# Point mutations in a minibinder directed at a Bacillota phage tail protein

A glutamate set among largely nonpolar residues marks this site on the target, a phage tail protein from Bacillota. The binder is a helical miniprotein of 65 residues.

Target sequence: MTIQKKMTAIALSLLVLGGTMASTFAYTYVSGTKYQTVTHKDIPAWGNTHYDTNYGSKKTMTSQIGTFKKTKGDAALGNFAELITSSKKSVTMAEGIPLNYAVLVSEHGCNKGTVYFTGVSSHGLEPSNTCDVTLKFSADDLL

Starting binder sequence: LDMDEVNEILRLQEEAYAIGPRDHEHNRKVRAISRKFERARTNEDLREVIRELKELIEEYRREHQ

Backbone model:
């Protein structure tokens, strides 16, 4: 199990100072030195992408290599994953993610100290929009 | 689509990654073929993906025996 970090404490220092505020930093992250875990639910059909900006990985390496590992998912035509910024801009290509095998992916312009997130897509001919994926990932090379 | 061929692709992708998990150049080639699978629309497309995965696996094993 990924350690649930209170790394929203940076954002929550605003809550300590000023009282009630909308959650501006409603995400959790872990250091890129270990896997973050995210579940993508109800991935859209037909090659479309489900995005998550709630569970991030903080890049700690300068190398432009990230790591994905699908640990659960039963989409008949497989799944594809990409690393994204908090604004949902891709920093990798969408790459095939086999079940239970870690894959290394090439990153583009990722910065040490920045938190990255994921998108997971269906195959272009996948008709289901109810498949889920549990993805372990890092913005760093974990292999 | 022929699901036997889809399942073969999924198995071959697992094998391709498993034989060289830290080989970045090999993994780049596996990923390129996986993107062809993402774009596959016909059974002929699936058979081409299978052929390319098998060739890549055989090449890697010859070089790393």
């Amino acid at each position: 199990m990924t350690i649930q970090k209170k790394m929203t404490a940076i954002a929550l220092s605003l809550l300590v100072l000023g009282g009630t505020m909308a959650s501006t930093f409603a995400y959790t992250y872990v250091s890129g030195t270990k896997y973050q875990t995210v579940t993508h639910k109800d991935i859209p059909a037909w090659g479309n992408t489900h995005y998550d900006t709630n569970y991030g990985s903080k890049k700690t390496m300068t190398s432009q290599i990230g790591t994905f590992k699908k640990t659960k998912g039963d989409a008949a035509l497989g799944n594809f994953a990409e690393l994204i910024t908090s604004s949902k801009k891709s920093v990798t290509m969408a790459e095939g993610i086999p079940l239970n095998y870690a894959v290394l992916v090439s990153e583009h312009g990722c910065n040490k100290g920045t938190v990255y997130f994921t998108g997971v897509s269906s195959h272009g001919l996948e008709p289901s929009n109810t498949c889920d994926v549990t993805l372990k990932f890092s913005a760093d090379d974990l292999l | 689509l022929d699901m036997d061929e889809v399942n073969e692709i999924l198995r071959l992708q697992e094998e391709a990654y498993a034989i060289g998990p830290r080989d970045h150049e090999h993994n780049r080639k596996v990923r390129a073929i996986s993107r062809k699978f993402e774009r596959a629309r016909t059974n002929e497309d699936l058979r081409e993906v299978i052929r390319e995965l098998k060739e890549l696996i055989e090449e890697y094993r010859r070089e790393h025996q």

That glutamate, target E95, forms salt bridges with R31 and R35 on binder helix 2, while helix 1 lies across target L77, P98, Y101 and V103. All structures and effects on binding described here are computed, not measured. Each mutant is made from and compared with the template, the best design so far, which is retained unless a replacement is stated.

## E14D

Binder E14, in helix 1, rests against target Y101. Shortening it to aspartate is predicted to impair binding. The mutant cannot be placed reliably on the target, so its contacts are unknown; the shorter side chain may keep the charge while losing the reach to Y101.

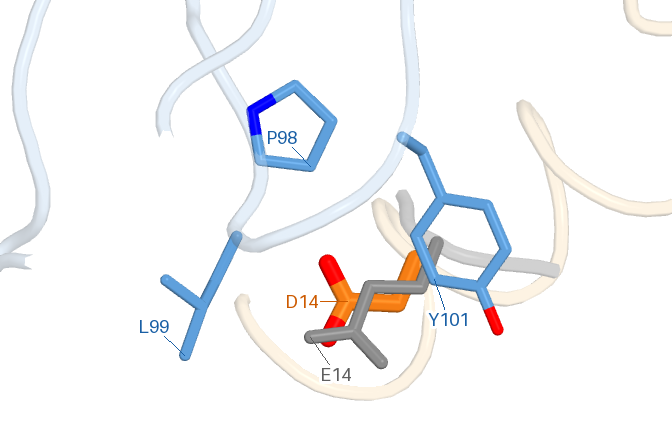
E14D near target P98, L99 and Y101, with the old side chain in gray, the new one in orange and target residues in blue. Only one of the repeated predictions is pictured each time, with dashes for its possible hydrogen bonds; the text goes by what most predictions agree on, which may be fewer bonds.

## P21M

Binder loop residue P21 only grazes target L104 and L143. With methionine here, predicted affinity falls. No dependable binding geometry emerges, and one possibility is that proline serves mainly to shape the loop between the helices.

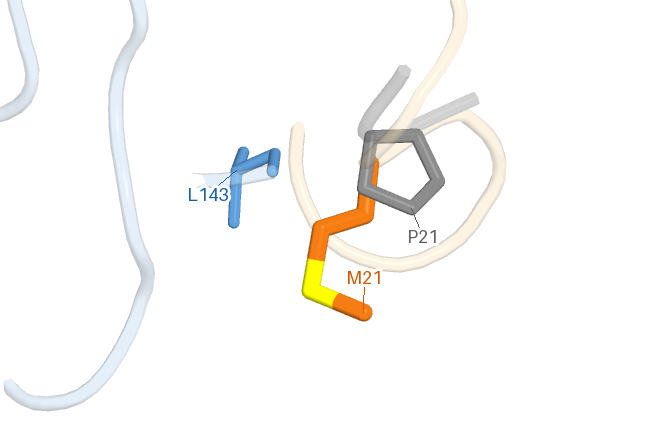
P21M beside target L143.

## L1A

The binder's N-terminal L1 contacts target L125. Trimmed to alanine, it gives a mutant that comes out behind in the prediction. The resulting arrangement is uncertain, but a methyl group probably covers less of this nonpolar edge than leucine does.

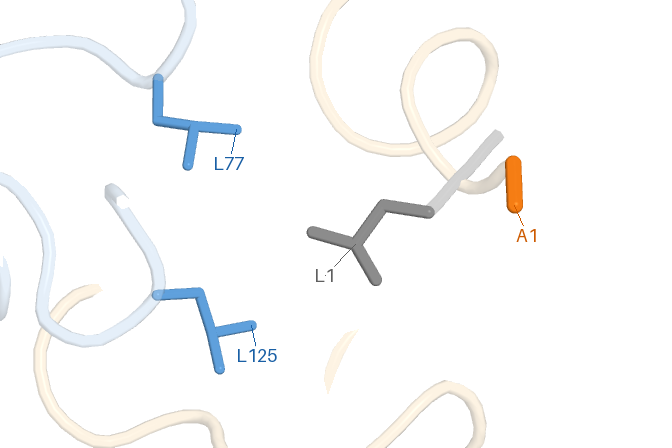
L1A with target L77 and L125.

## E14Q

Glutamine replaces binder E14, the helix 1 residue lying against target Y101. Predicted affinity rises, and this mutant becomes the template. Q14 contacts target P98 and hydrogen-bonds to the L99 backbone. Elsewhere, binder L1 reaches target L77, and binder H24 leaves target I65. Unlike glutamate or aspartate, the amide is neutral and can donate a hydrogen bond, which likely suits this nonpolar loop.

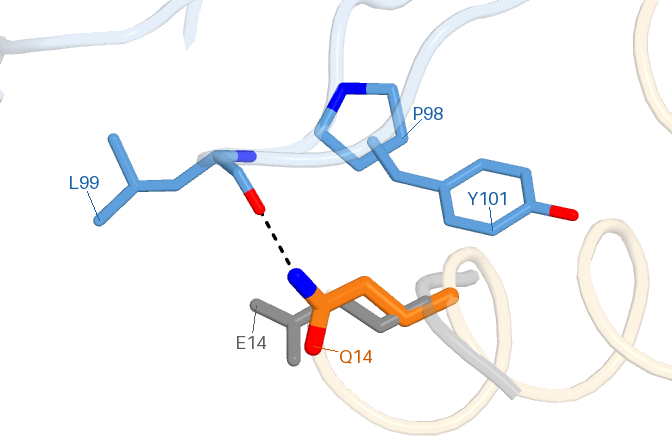
E14Q beside target P98, L99 and Y101.

## R22N

In the template, binder loop residue R22 forms a salt bridge with target D141, lies against L143 and hydrogen-bonds to its backbone. On mutation to asparagine, the modelled interface deteriorates. N22 merely brushes L143, and binder M3 loses target L77. Binder H24 picks up target L104 and a hydrogen bond to D141, apparently too little to replace the long, charged arginine.

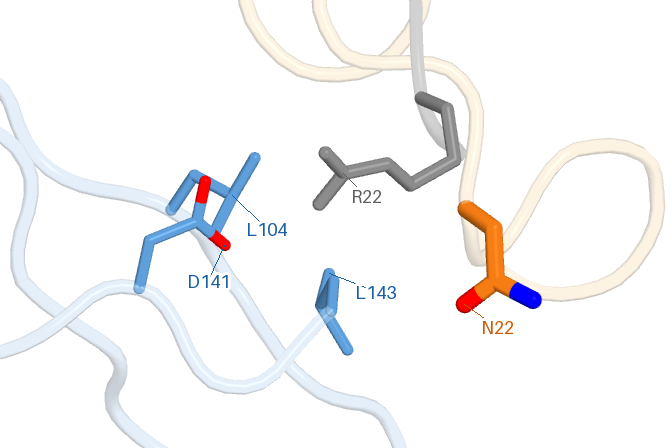
R22N with target L104, D141 and L143.

## F37H

Binder F37, in helix 2, nestles among target L77, F80 and H123 and makes a backbone hydrogen bond to H123. Histidine at this position is predicted to impair binding. H37 keeps the interactions with H123 but loses L77 and F80. Binder L1 also loses L77, while binder H24 regains target I65. The smaller, more polar ring seems a poorer match for this hydrophobic patch.

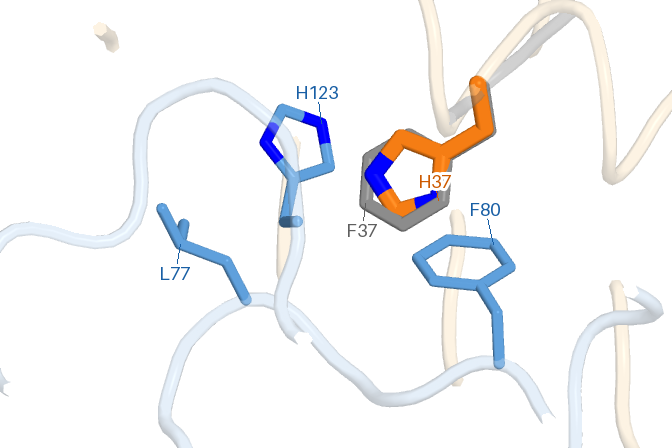
F37H among target L77, F80 and H123.

## R22L

Leucine takes the place of binder R22, the loop residue engaging target D141 and L143. Predicted affinity falls. L22 makes no lasting contact, and binder M3 and R41 lose target L77 and G124, respectively. Binder Q14 gains contact with target L99, and binder H24 again engages target L104 and D141. As with asparagine, loss of the arginine's polar interactions is the likely cost.

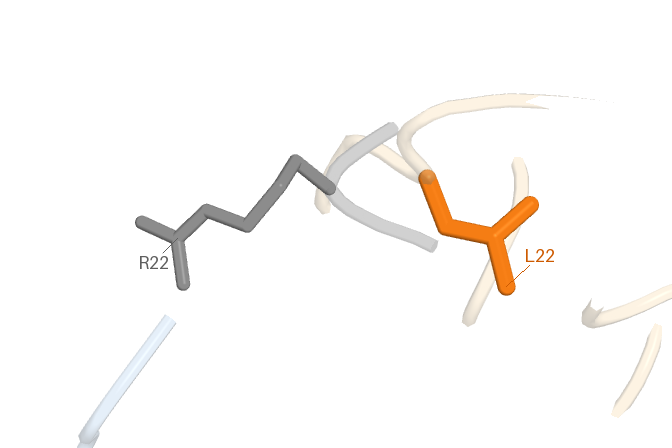
R22L, with the old binder laid onto the new pose and no target residue near enough to draw.

## Y17F

Binder Y17, in helix 1, covers target P98 and V103; phenylalanine removes only its hydroxyl. The mutant comes out behind in the prediction. F17 touches the same residues, so the contacts do not explain the difference.

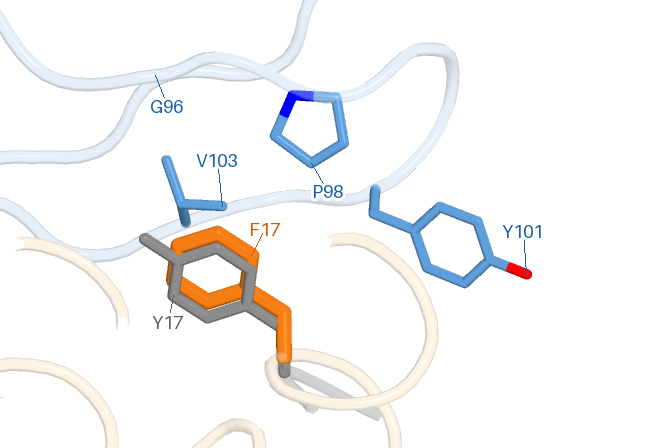
Y17F with target G96, P98, Y101 and V103.

## R41D

Binder R41, in the loop after helix 2, lies along target G124 and L125. With aspartate, predicted affinity falls sharply. The complex is too uncertain for contacts to be read. Both the shorter reach and the reversed charge could contribute.

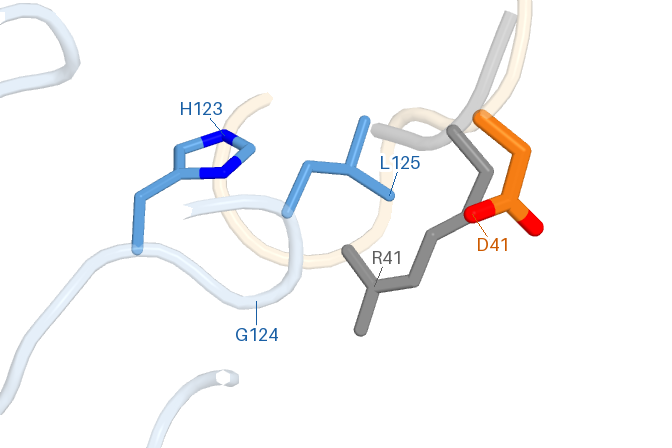
R41D near target H123, G124 and L125.

## V6T

Binder V6, in helix 1, meets target L77 and is changed to the similarly shaped threonine. The modelled interface deteriorates markedly. T6 still touches L77, so no lost contact accounts for this. A hydroxyl may be costly to bury against leucine.

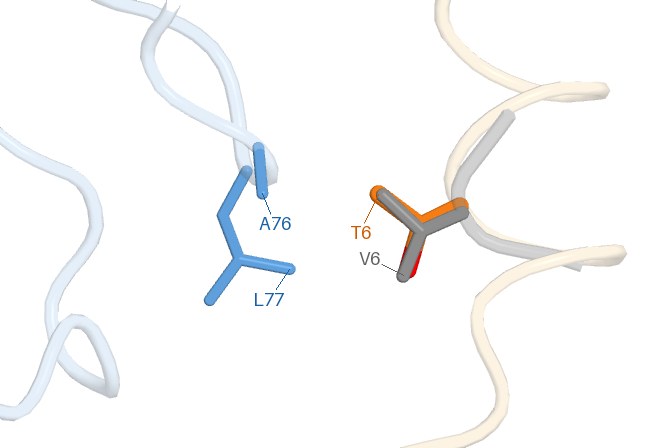
V6T beside target A76 and L77.

## R35M

Binder R35, in helix 2, leans on target M93 and pairs with E95. Methionine is predicted to impair binding severely. No trustworthy placement is obtained, but methionine cannot form the salt bridge, which suggests that the charge matters here.

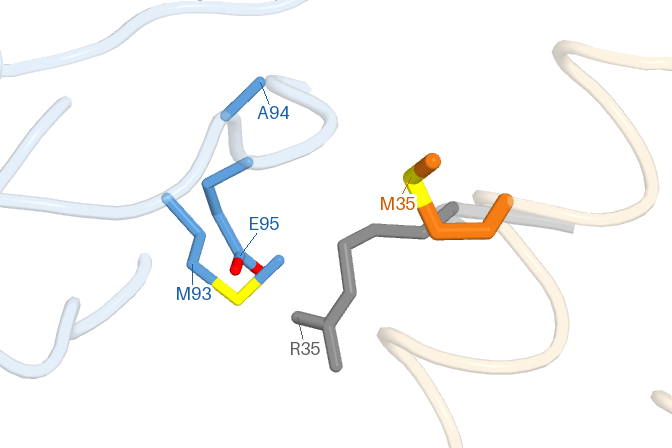
R35M with target M93, A94 and E95.

## P21A

Alanine replaces binder P21, the loop residue that skims target L104 and L143. Predicted affinity falls. A21 retains only a faint contact with L143; binder H24 gains target L104, and binder L1 loses target L77. Since both methionine and alanine fare worse, proline's constraint on the backbone may matter more than side-chain size.

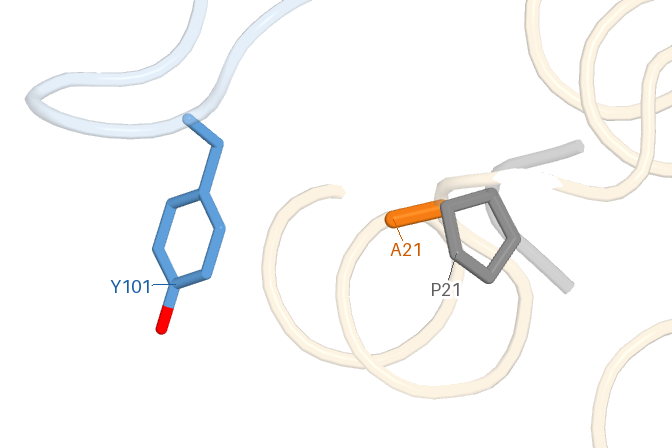
P21A with target Y101.

## E38R

Binder E38, in helix 2, sits against target F80, and arginine reverses its charge. The modelled interface improves greatly, making E14Q/E38R the template. R38 keeps the F80 contact and adds a hydrogen bond to target S121, although binder Q14 loses its bond to target L99. Arginine plausibly suits the aromatic ring better, and the change removes a negative charge from the helix facing target E95.

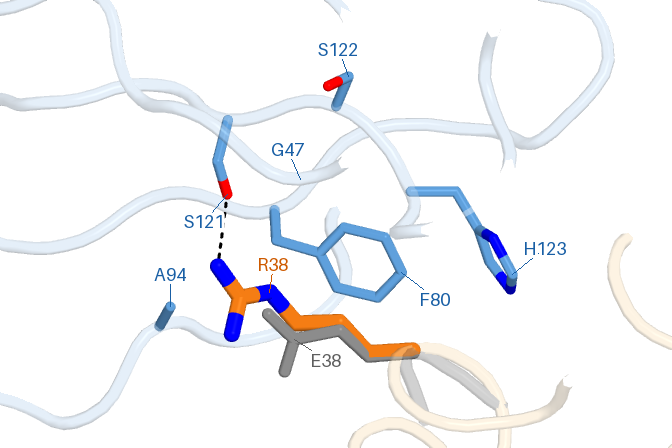
E38R with target G47, F80, A94, S121, S122 and H123.

## S34E

Binder S34, in helix 2, lightly touches target F80 and G96. The glutamate mutant comes out far behind in the prediction. E34 contacts G96 and hydrogen-bonds to its backbone, but brings a negative charge close to target E95, and binder R31 loses target V105. Repulsion and the burial of a carboxylate probably outweigh the new bond.

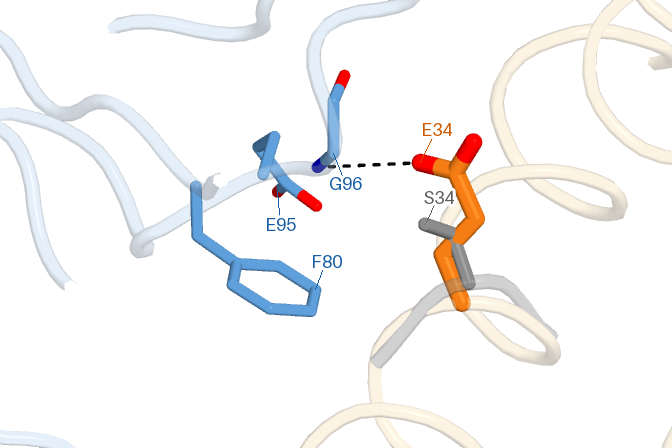
S34E among target F80, E95 and G96.

## S34D

The same serine, at the fringe of target F80 and G96, is changed to aspartate. Predicted affinity falls steeply. D34 rests on G96 without the close approach to E95 seen for glutamate. Direct repulsion is thus unlikely to explain both results; either acid may be hard to accommodate in this space.

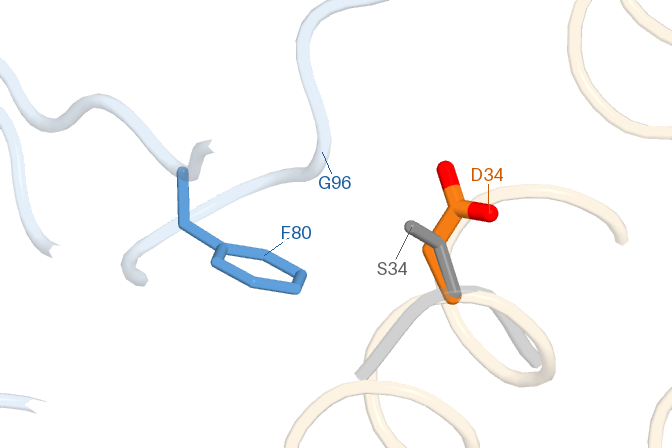
S34D beside target F80 and G96.

## I9V

Binder I9, in helix 1, has no persistent contact with the target. Valine leaves predicted affinity essentially unchanged, and the template keeps isoleucine. V9 also stays clear of the target, which probably explains why the smaller side chain is tolerated.

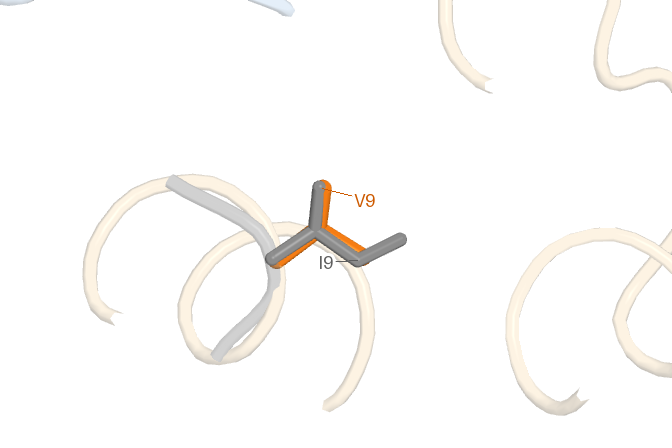
I9V, with no target residue close enough to be shown.

## N27H

Binder N27, in helix 2, does not consistently reach the target. Histidine is predicted to improve binding, and E14Q/N27H/E38R becomes the template. H27 lies on target V103 and L104 and hydrogen-bonds to the L104 backbone. Binder H24 gains target L104 and a hydrogen bond to D141, and binder R31 gains V103, while binder R38 loses its bond to target S121. The ring appears to bridge a gap to this strand, offering both surface and a polar group.

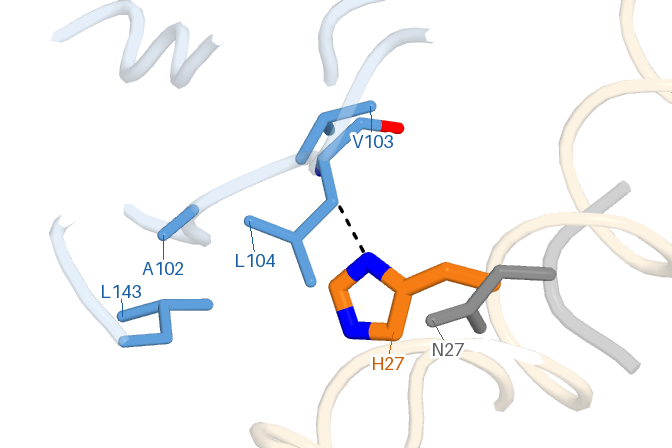
N27H with target A102, V103, L104 and L143.

## R22E

In the current template, binder loop residue R22 makes only glancing contact with target L143. Reversing its charge with glutamate leaves the prediction about level, and arginine is retained. E22 is equally peripheral. The contrast with R22N and R22L likely reflects context: those mutations removed a salt bridge to target D141 that this template no longer has.

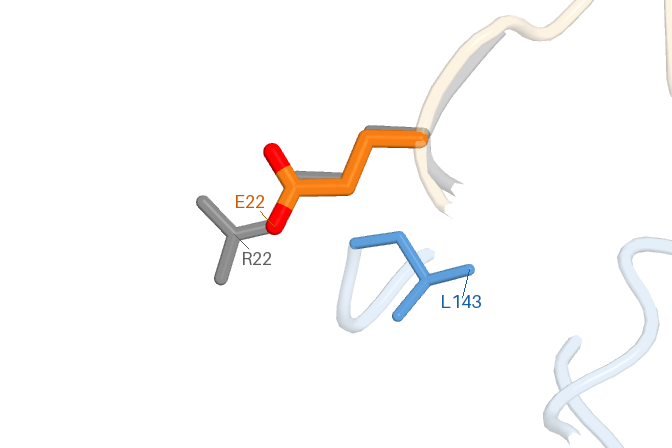
R22E beside target L143.

## H27Q

Glutamine replaces binder H27, which contacts target V103 and L104 from helix 2 and bonds to the L104 backbone. The modelled interface deteriorates. Q27 preserves the interactions with L104 but not V103, and binder R38 loses contact with target A94. Histidine's advantage over both amides tried here suggests that the ring's coverage counts alongside the hydrogen bond.

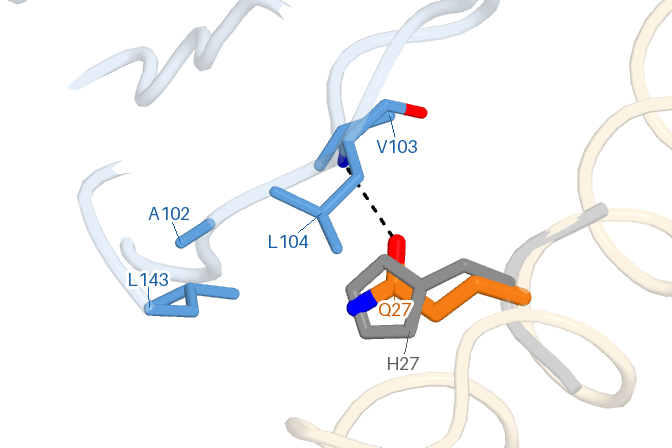
H27Q with target A102, V103, L104 and L143.

## E14Q/N27H/E38R

The best design overall carries E14Q/N27H/E38R. It comes out far ahead of the starting binder in the prediction, and its interface is modelled with confidence.

Final binder sequence: LDMDEVNEILRLQQEAYAIGPRDHEHHRKVRAISRKFRRARTNEDLREVIRELKELIEEYRREHQ

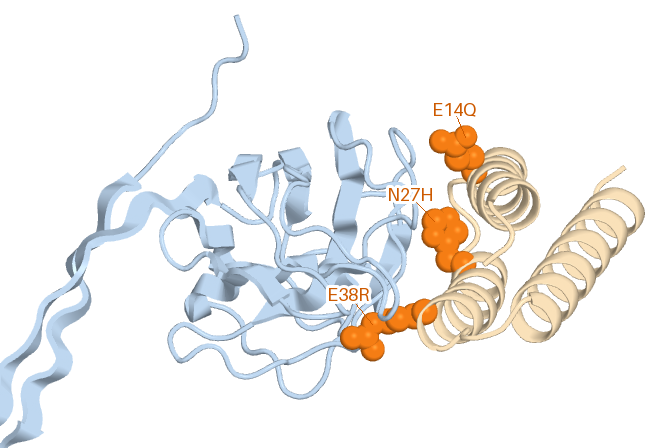
The final complex, with the target in pale blue, the binder in pale orange and side chains that differ from the start as orange spheres.

The predictions favor a helix 2 that presents arginines around target E95 and F80. Binder R31 and R35 form salt bridges with E95, and R38 lies on F80 and A94. R31 also hydrogen-bonds to target L104 and S106, although no mutation tests its contribution. On the same helix, histidine is favored at position 27, against the target's V103–L104 strand, and phenylalanine at 37, in the patch formed by target L77, F80 and H123.

On helix 1, the predictions prefer nonpolar valine at position 6, tyrosine at 17 and neutral glutamine at 14, whose bond to the target L99 backbone is present in the final model. In the binder loops they favor keeping L1, P21 and R41, whereas R22 seems to matter only while it engages target D141 and L143. The changes to avoid are acidic side chains at binder positions 14, 34, 38 and 41, loss of the positive charge at 35, and added polarity against target L77.